How do you grip a protein surface where hydrophobic side chains lie scattered among charges and amides? That is the problem posed by this site on the putative mRNA interferase YoeB from Capnocytophaga. Across its helices, strands and loop, a binder has to cover nonpolar patches while giving polar groups something in return for the water they lose.

Here is the target: MDTSEIELFSVQISQEALEDLKIVNKSGTPAVKKKIERIIQELQIAPEKGVGAPELLKGKEGQVWSRTLNKKDRIVYEVIEDEKMVIISQFLGHYEDK

And here is our starting nanobody: EVQLVESGGGLVQPGGSLRLSCAASRFSISQYYMYWVRQAPGKGLEWVSEIENINGSTKYPDSVKGRFTISRDNAKNTLYLQMNSLRPEDTAVYYCAASLFDKSNPPSLDDYAYRGQGTLVTVSS

Structure prediction before any mutation:
């Protein structure tokens, strides 16, 4: 029995996050774009591990995580374990952060 | 384990048609810029089509415009390339690829979030 066999997560992107990606595509650096694509690949395997210092957000209901993209921006996503799904809700916006 | 798988390649006579398919798993192609790129024997990688994730706009280089049509079927999570009026110079290995970003000059397959292993198209009498 292969103990490393893991069903992969489906990675979905919210409409709001798709709008953020338009901005990143227009004005983001190659390094940020490359980091985002690596995070997408990592979310499929283990949403809690990888680059950008994954952090479970306290004070949120459910499994909402963030990872750092650069000094100004974060990726925010929700893990829905019973559906084997990750929904990315933001790529930008830590300026309105609490 | 297999994320993008191309199929539909083969041997076809000049003037013929082929339809390539690229089946995706573990992600939704509707959220990605999807690409077909090709590599002819002894040549570098050449971009041949793009379909945008949000508005579905398509782009083609002059070498294939009017002959090739990229499309997608979200229900099957599959990308297609309809190739008509095929010419010997279309002979190549065709790859599908996915990116979250618009790539104006695709440098290599390693820069895409997802890429396939390729399917060979040979156009010969």
């Amino acid at each position: 029995m292969d103990t490393s066999e893991i069903e992969l997560f489906s990675v979905q992107i919210s409409q709001e996050a798709l709008e953020d990606l338009k901005i990143v595509n227009k004005s983001g650096t190659p390094a940020v774009k490359k980091k985002i694509e690596r995070i997408i690949q990592e979310l499929q395997i283990a949403p809690e591990k990888g680059v950008g210092a994954p952090e479970l957000l306290k004070g949120k209901e459910g499994q909402v995580w963030s990872r750092t993209l650069n000094k100004k921006d974060r990726i925010v996503y929700e893990v829905i374990e019973d559906e084997k799904m990750v929904i990315i809700s933001q790529f930008l916006g830590h300026y309105e952060d609490k | 384990e297999v994320q993008l798988v191309e199929s539909g390649g083969g041997l076809v006579q000049p003037g013929g048609s082929l339809r390539l398919s690229c089946a995706a798993s573990r992600f939704s192609i509707s959220q990605y810029y999807m690409y077909w790129v090709r590599q002819a024997p002894g040549k570098g990688l050449e971009w041949v089509s793009e379909i945008e994730n949000i508005n579905g706009s398509t782009k083609y280089p002059d070498s294939v415009k009017g002959r090739f049509t990229i499309s997608r079927d979200n229900a099957k999570n599959t990308l297609y390339l309809q190739m008509n009026s095929l010419r010997p110079e279309d002979t190549a290995v065709y790859y599908c690829a996915a990116s979250l970003f618009d790539k104006s000059n695709p440098p290599s397959l390693d820069d895409y979030a997802y890429r396939g292993q390729g399917t060979l198209v040979t156009v010969s009498s």

Numbering runs sequentially along each chain, with no antibody scheme. Every structure and binding outcome we discuss is computed rather than measured. A script chooses the mutations, always in the binder, and each mutant is built on and compared with the current lead.

## Mutant 1: N55D/Y114W

Binder N55, in CDR2, has no lasting target contact, while Y114, in CDR3, touches and hydrogen-bonds to target Q44. The predicted verdict on N55D/Y114W is improved binding, and this becomes the current lead.

W114 keeps the hydrogen bond and spreads across target E37, I40 and Q41, while D55 stays unengaged. The broader ring probably helps by covering more helix, though this pair alone cannot establish that.

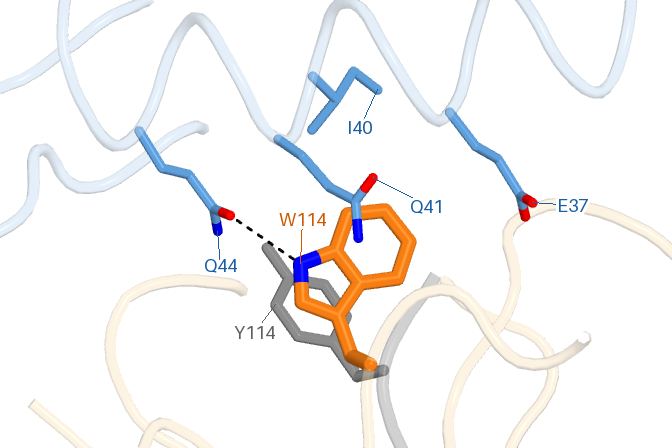
Y114W beside target E37, I40, Q41 and Q44, with the old side chain gray, the new one orange and the target's residues blue. In every panel, a dashed line is a polar contact in that particular model; only those that persist from model to model count as bonds in the text.

## Mutant 2: S28T/W114Y

Binder S28, in CDR1, hydrogen-bonds to target Q12, and W114 covers the helix we just met. S28T/W114Y is expected to lower affinity, so we keep the lead.

T28 preserves its bond, but Y114 reaches only target Q44, and neighboring binder A113 loses its hold. The smaller ring is the likelier cause.

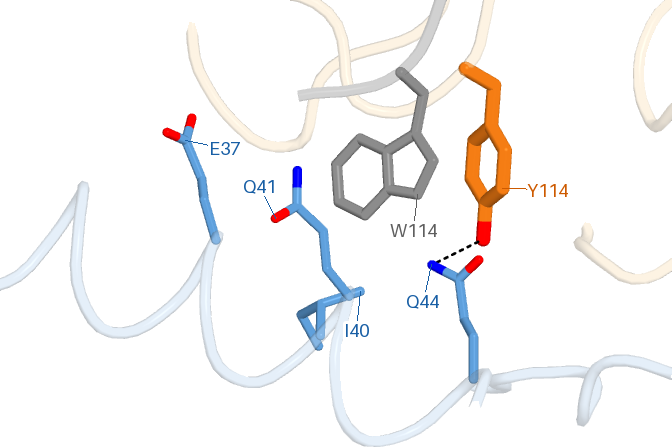
W114Y beside target E37, I40, Q41 and Q44.

## Mutant 3: R26H/F101V/W114L

Binder R26, in CDR1, forms a salt bridge with target E7 and also engages L8, S10 and V11. In CDR3, F101 nestles among target L21, V24, N25, K33, I36 and E37, while W114 lies along its helix. If R26H/F101V/W114L is tested, it is predicted to come out far behind the lead.

No reliable bound arrangement emerges. Shrinking these side chains together plausibly removes too much interface.

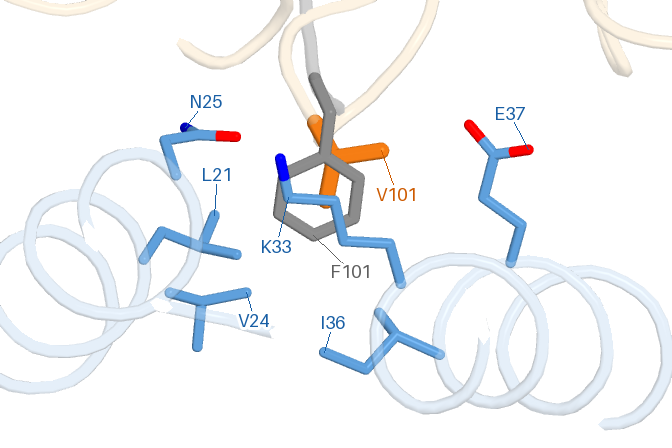
F101V among target L21, V24, N25, K33, I36 and E37.

## Mutant 4: S57T/P107S/Y112L

Binder S57 sits in CDR2, and P107 and Y112 in CDR3, all without persistent target contacts. Once S57T/P107S/Y112L is introduced, the modelled nanobody becomes a tighter binder, and we carry all three forward.

The new residues do not engage the target either, so contacts leave this gain unexplained.

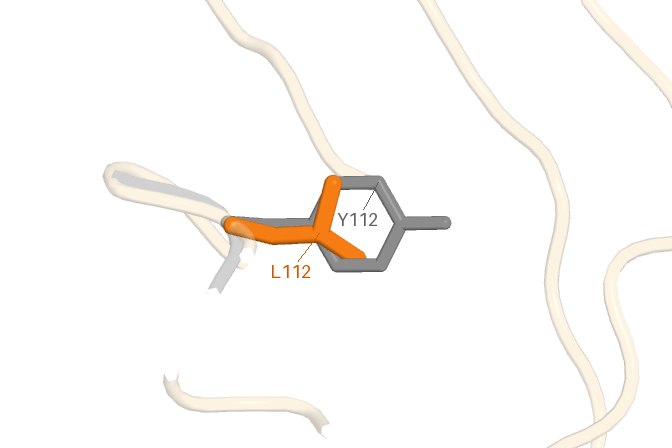
Y112L, with no target residue near enough to draw.

## Mutant 5: S28T/D102S

Binder S28 bonds to target Q12, and D102, in CDR3, bonds through its backbone to target N25. The computed verdict on S28T/D102S is essentially unchanged binding, and the lead stands.

Both hydrogen bonds survive, presumably because threonine retains a hydroxyl and serine offers the same backbone.

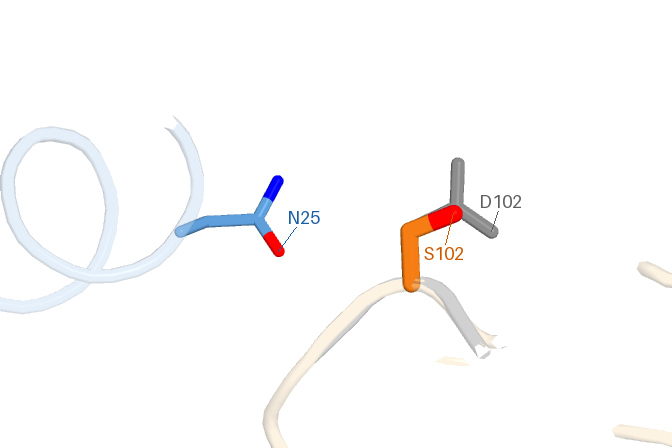
D102S beside target N25.

## Mutant 6: W114Y

Now binder W114, which covers target E37, I40 and Q41 and bonds to Q44, changes alone. W114Y is expected to lower affinity.

Tyrosine holds only target Q44, and binder L100 loses its backbone bond to target E37. This isolates tryptophan's advantage, which likely comes from laying a wider ring over the isoleucine and the carbon stems of its polar neighbors.

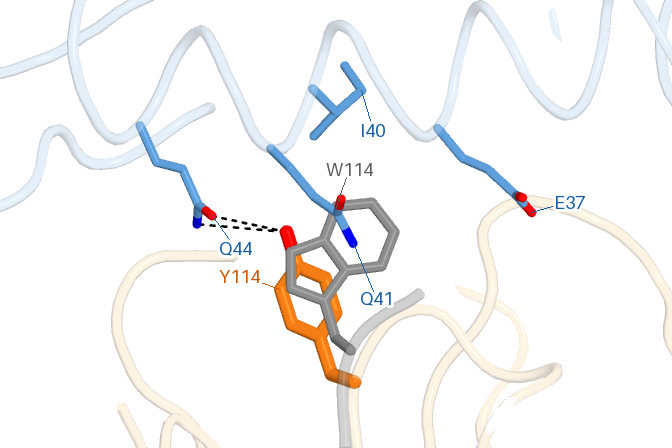
W114Y beside target E37, I40, Q41 and Q44.

## Mutant 7: R26Y/Y33T/I54L

Binder R26 engages target L8, S10 and V11. Y33, also in CDR1, hydrogen-bonds to target N25, and I54, in CDR2, grazes target L18. In a test, R26Y/Y33T/I54L is predicted to trail the lead.

Y26 keeps the backbone pairing with target V11 but loses the bond to L8, and T33 lets go of target N25. New contacts, including binder L54 against target K22, apparently cannot compensate.

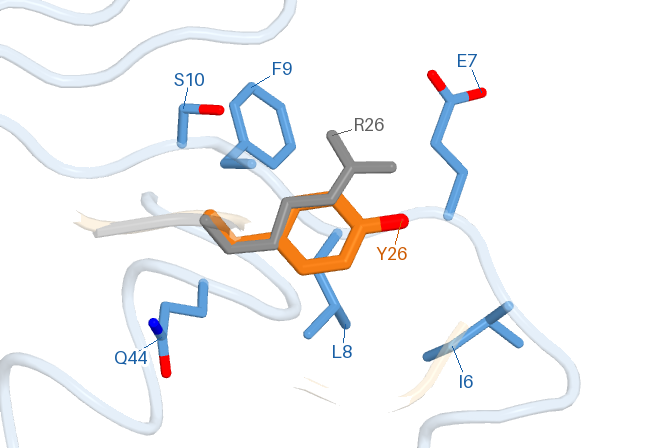
R26Y beside target I6 through S10 and Q44.

## Mutant 8: L100R/A113G/W114S

Binder L100, A113 and W114, all in CDR3, together hold target E37, I40, Q41 and Q44. With L100R/A113G/W114S in place, the nanobody becomes a much weaker binder in the prediction.

The model finds no dependable way to seat it. Arginine might look attractive near a glutamate, but the combination probably strips away too much nonpolar packing.

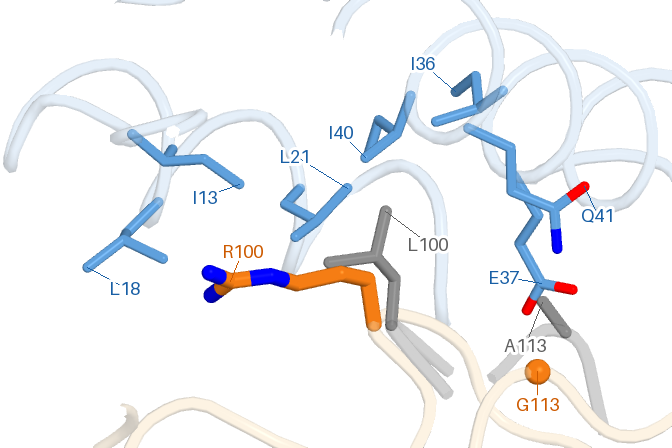
L100R/A113G near target residues including E37, I40 and Q41.

## Mutant 9: Q31Y

Binder Q31, in CDR1, hydrogen-bonds to the backbone of target I13 and rests against I13 and L18. The predicted verdict on Q31Y is reduced binding.

Tyrosine touches both residues but loses the hydrogen bond, and binder S28 loses its bond to target Q12. This strand seems to need a well-placed amide more than extra bulk.

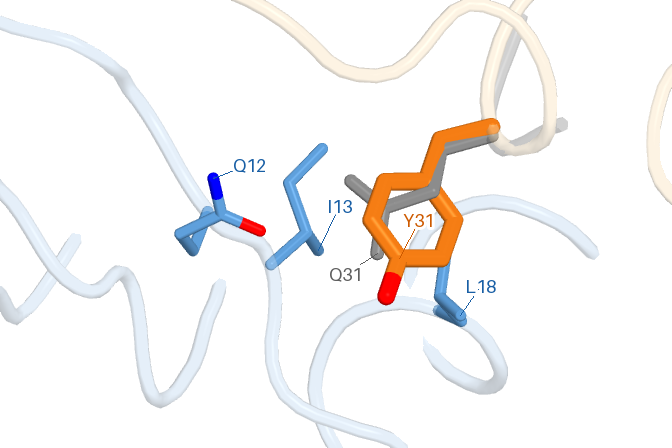
Q31Y beside target Q12, I13 and L18.

## Mutant 10: Q31F/D102Y

Binder Q31 bonds to target I13, and the backbone of binder D102 to target N25. Q31F/D102Y is expected to lower affinity sharply.

Y102 keeps its backbone bond, whereas F31 touches target Q12, I13 and L18 without hydrogen bonding. Binder framework residue Q3 also loses target L8 and Q44. The missing amide probably contributes, though we cannot separate the mutations.

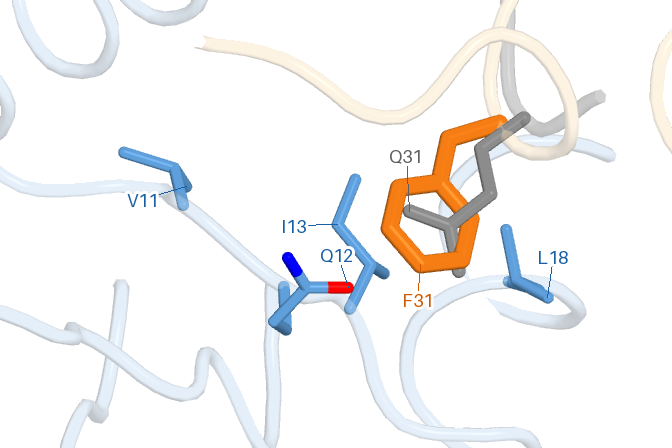
Q31F beside target V11, Q12, I13 and L18.

## Mutant 11: Q31L/F101I

Binder Q31 holds the target strand at I13, while binder F101 occupies the helical patch around target L21 and I36. If tested, Q31L/F101I is predicted to fall far behind the lead.

The complex is too uncertain to read contacts from. Losing both a polar anchor and a broad ring is a plausible explanation.

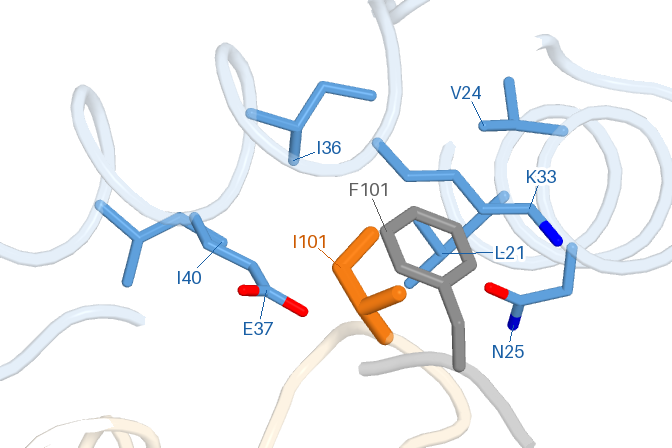
F101I among target residues including L21, V24, K33 and I36.

## Mutant 12: Y33W/D102L/W114Y

Binder Y33 and D102 both bond to target N25, and binder W114 spans target E37 to Q44. Once Y33W/D102L/W114Y goes in, predicted binding becomes much weaker.

L102 retains the backbone bond, but W33 only brushes target N25, Y114 keeps just Q44, and binder S99 loses its bond to target E37. These polar losses may compound the cost of W114Y.

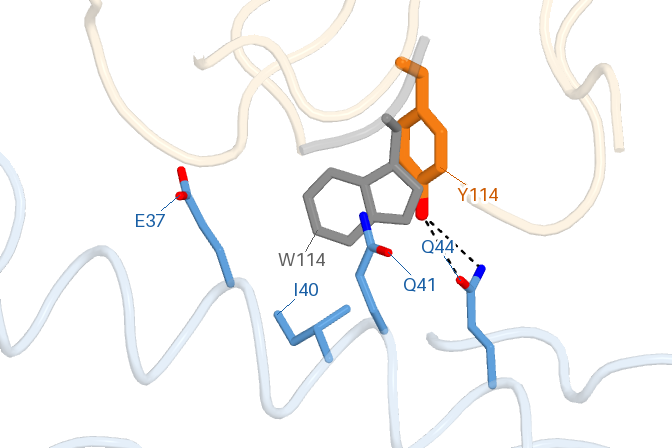
W114Y beside target E37, I40, Q41 and Q44.

## Mutant 13: Y32F

Binder Y32, in CDR1, makes only glancing contact with target I13 and I40. The computed verdict on Y32F is improved binding, making this the current lead.

F32 merely grazes target I13, while the backbone of binder R26 gains a bond to target Q44. Removing the hydroxyl may let CDR1 settle differently, but the ring's own contacts explain little.

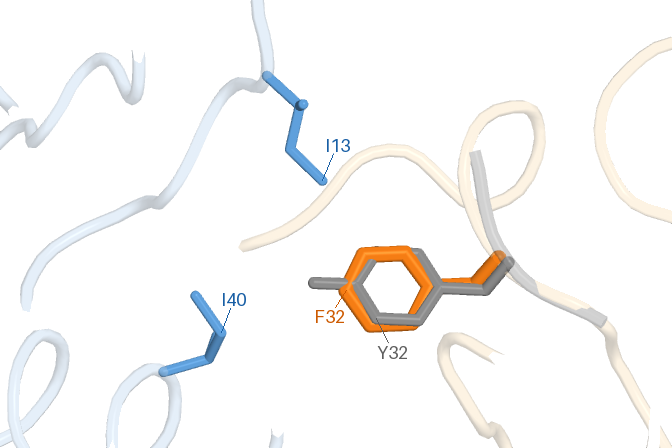
Y32F beside target I13 and I40.

## Mutant 14: T57S/D102L/W114Y

Binder T57 has no regular target partner, D102 bonds to target N25, and W114 covers its helix. T57S/D102L/W114Y is expected to lower affinity greatly.

S57 stays unengaged and L102 keeps the backbone bond, but Y114 retreats to target Q44. Binder E1 and L100 also lose hydrogen bonds. Both mutants containing D102L/W114Y fare far worse, hinting that leucine adds a cost its own contacts do not reveal.

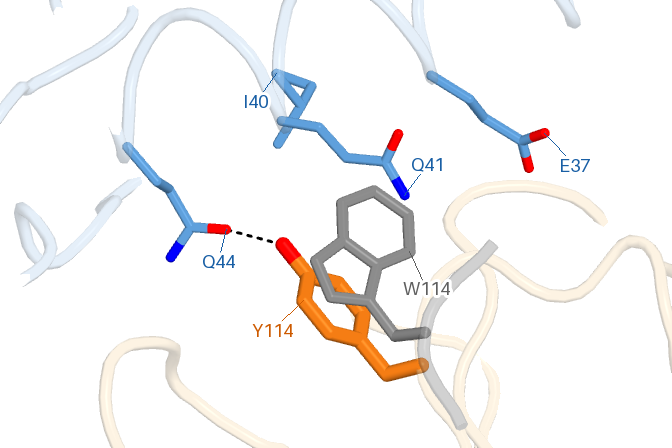
W114Y beside target E37, I40, Q41 and Q44.

## Mutant 15: L100G

Binder L100 leans on target E37 and bonds to it through the backbone. Put to the test, L100G is predicted to land far behind the lead.

The backbone bond survives, but the binder shifts and its W114 loses contact with target E37. Leucine probably braces CDR3 in a way that small, flexible glycine cannot.

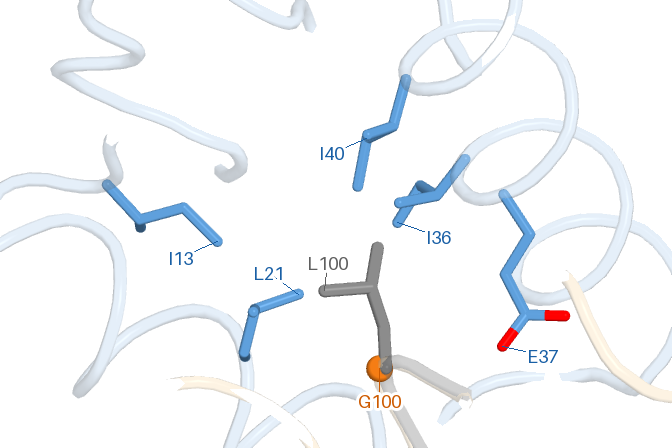
L100G near target I13, L21, I36, E37 and I40.

## Mutant 16: Q31L/S99N

Binder Q31 bonds to the backbone of target I13, and S99, in CDR3, to target E37. Once Q31L/S99N is introduced, the modelled nanobody becomes a far weaker binder.

We get no trustworthy placement on the target. Leucine cannot replace the amide's bond, and asparagine may fit poorly where serine's small hydroxyl meets the carboxylate.

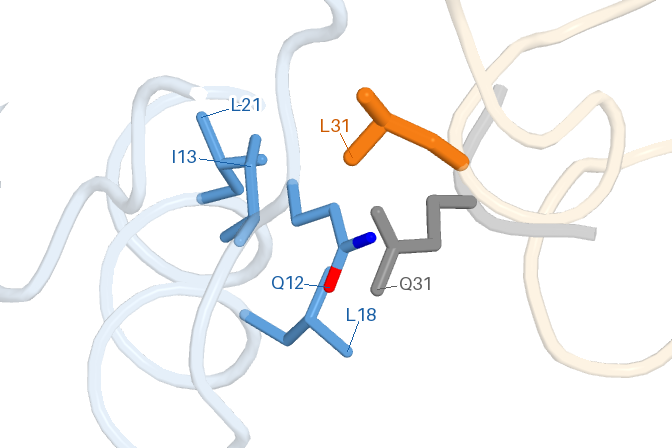
Q31L near target Q12, I13, L18 and L21.

## Mutant 17: F101N

Binder F101, lying among target L21, V24, N25, K33, I36 and E37, now changes alone. The predicted verdict on F101N is reduced binding.

N101 touches only target K33, and the backbone bond to target N25 passes from binder D102 to L100. A small amide likely leaves this partly hydrophobic patch poorly covered.

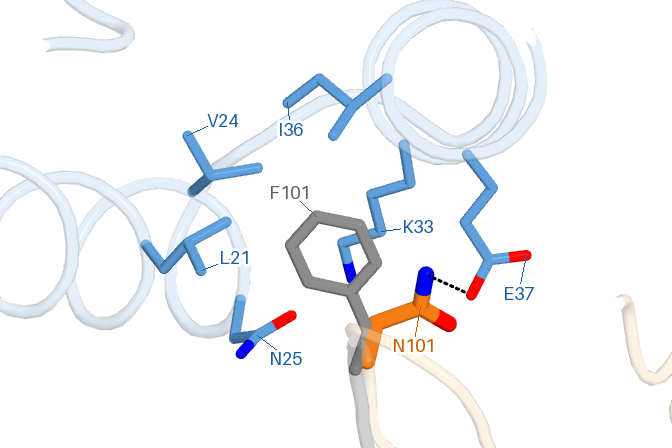
F101N among target L21, V24, N25, K33, I36 and E37.

## Mutant 18: F32W

Binder F32 just skims target I13. F32W is expected to leave affinity about intact, so the lead keeps phenylalanine.

W32 rests against target I40, while binder A113 loses its backbone bond to target Q41. The gain and loss may cancel.

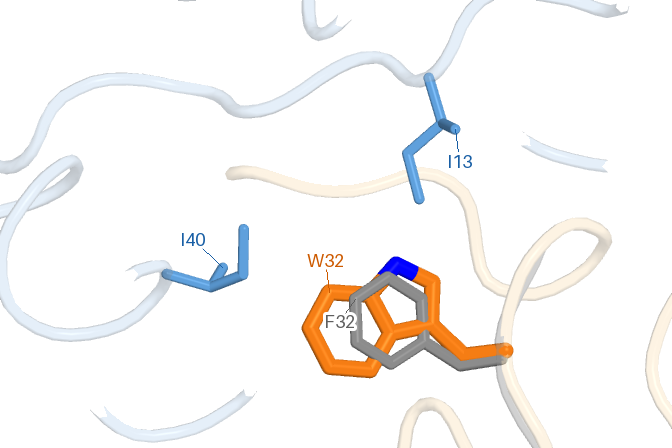
F32W beside target I13 and I40.

## What this target wants

Our overall best is mutant 13, which carries Y32F/N55D/S57T/P107S/Y112L/Y114W and is predicted to bind far better than the start.

Here is its sequence: EVQLVESGGGLVQPGGSLRLSCAASRFSISQFYMYWVRQAPGKGLEWVSEIENIDGTTKYPDSVKGRFTISRDNAKNTLYLQMNSLRPEDTAVYYCAASLFDKSNPSSLDDLAWRGQGTLVTVSS

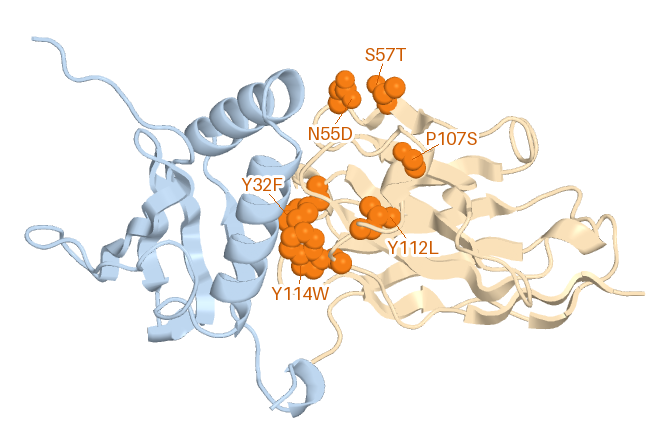
The final complex, with the target pale blue, the binder pale orange and side chains that differ from the start as orange spheres.

Against the target's helices, the predictions favor substantial nonpolar side chains in CDR3: tryptophan at 114 over target E37, I40 and Q41, phenylalanine at 101 among target L21, V24 and I36, and leucine at 100 as a likely brace.

Around these, they favor keeping the polar contacts, most clearly binder Q31 to the backbone of target I13. Binder R26 pairs with target E7, Y33 with target N25 and S99 with target E37, though those positions change only in combinations. The binder's framework E1 and Q3 also hold the target loop at L8.

At binder position 32, the predictions prefer phenylalanine to tyrosine, with tryptophan about as good, and they tolerate S28T/D102S. They argue against shrinking the CDR3 anchors, trading Q31 for an aromatic or hydrophobic residue and, less certainly, putting a bulky side chain at 102.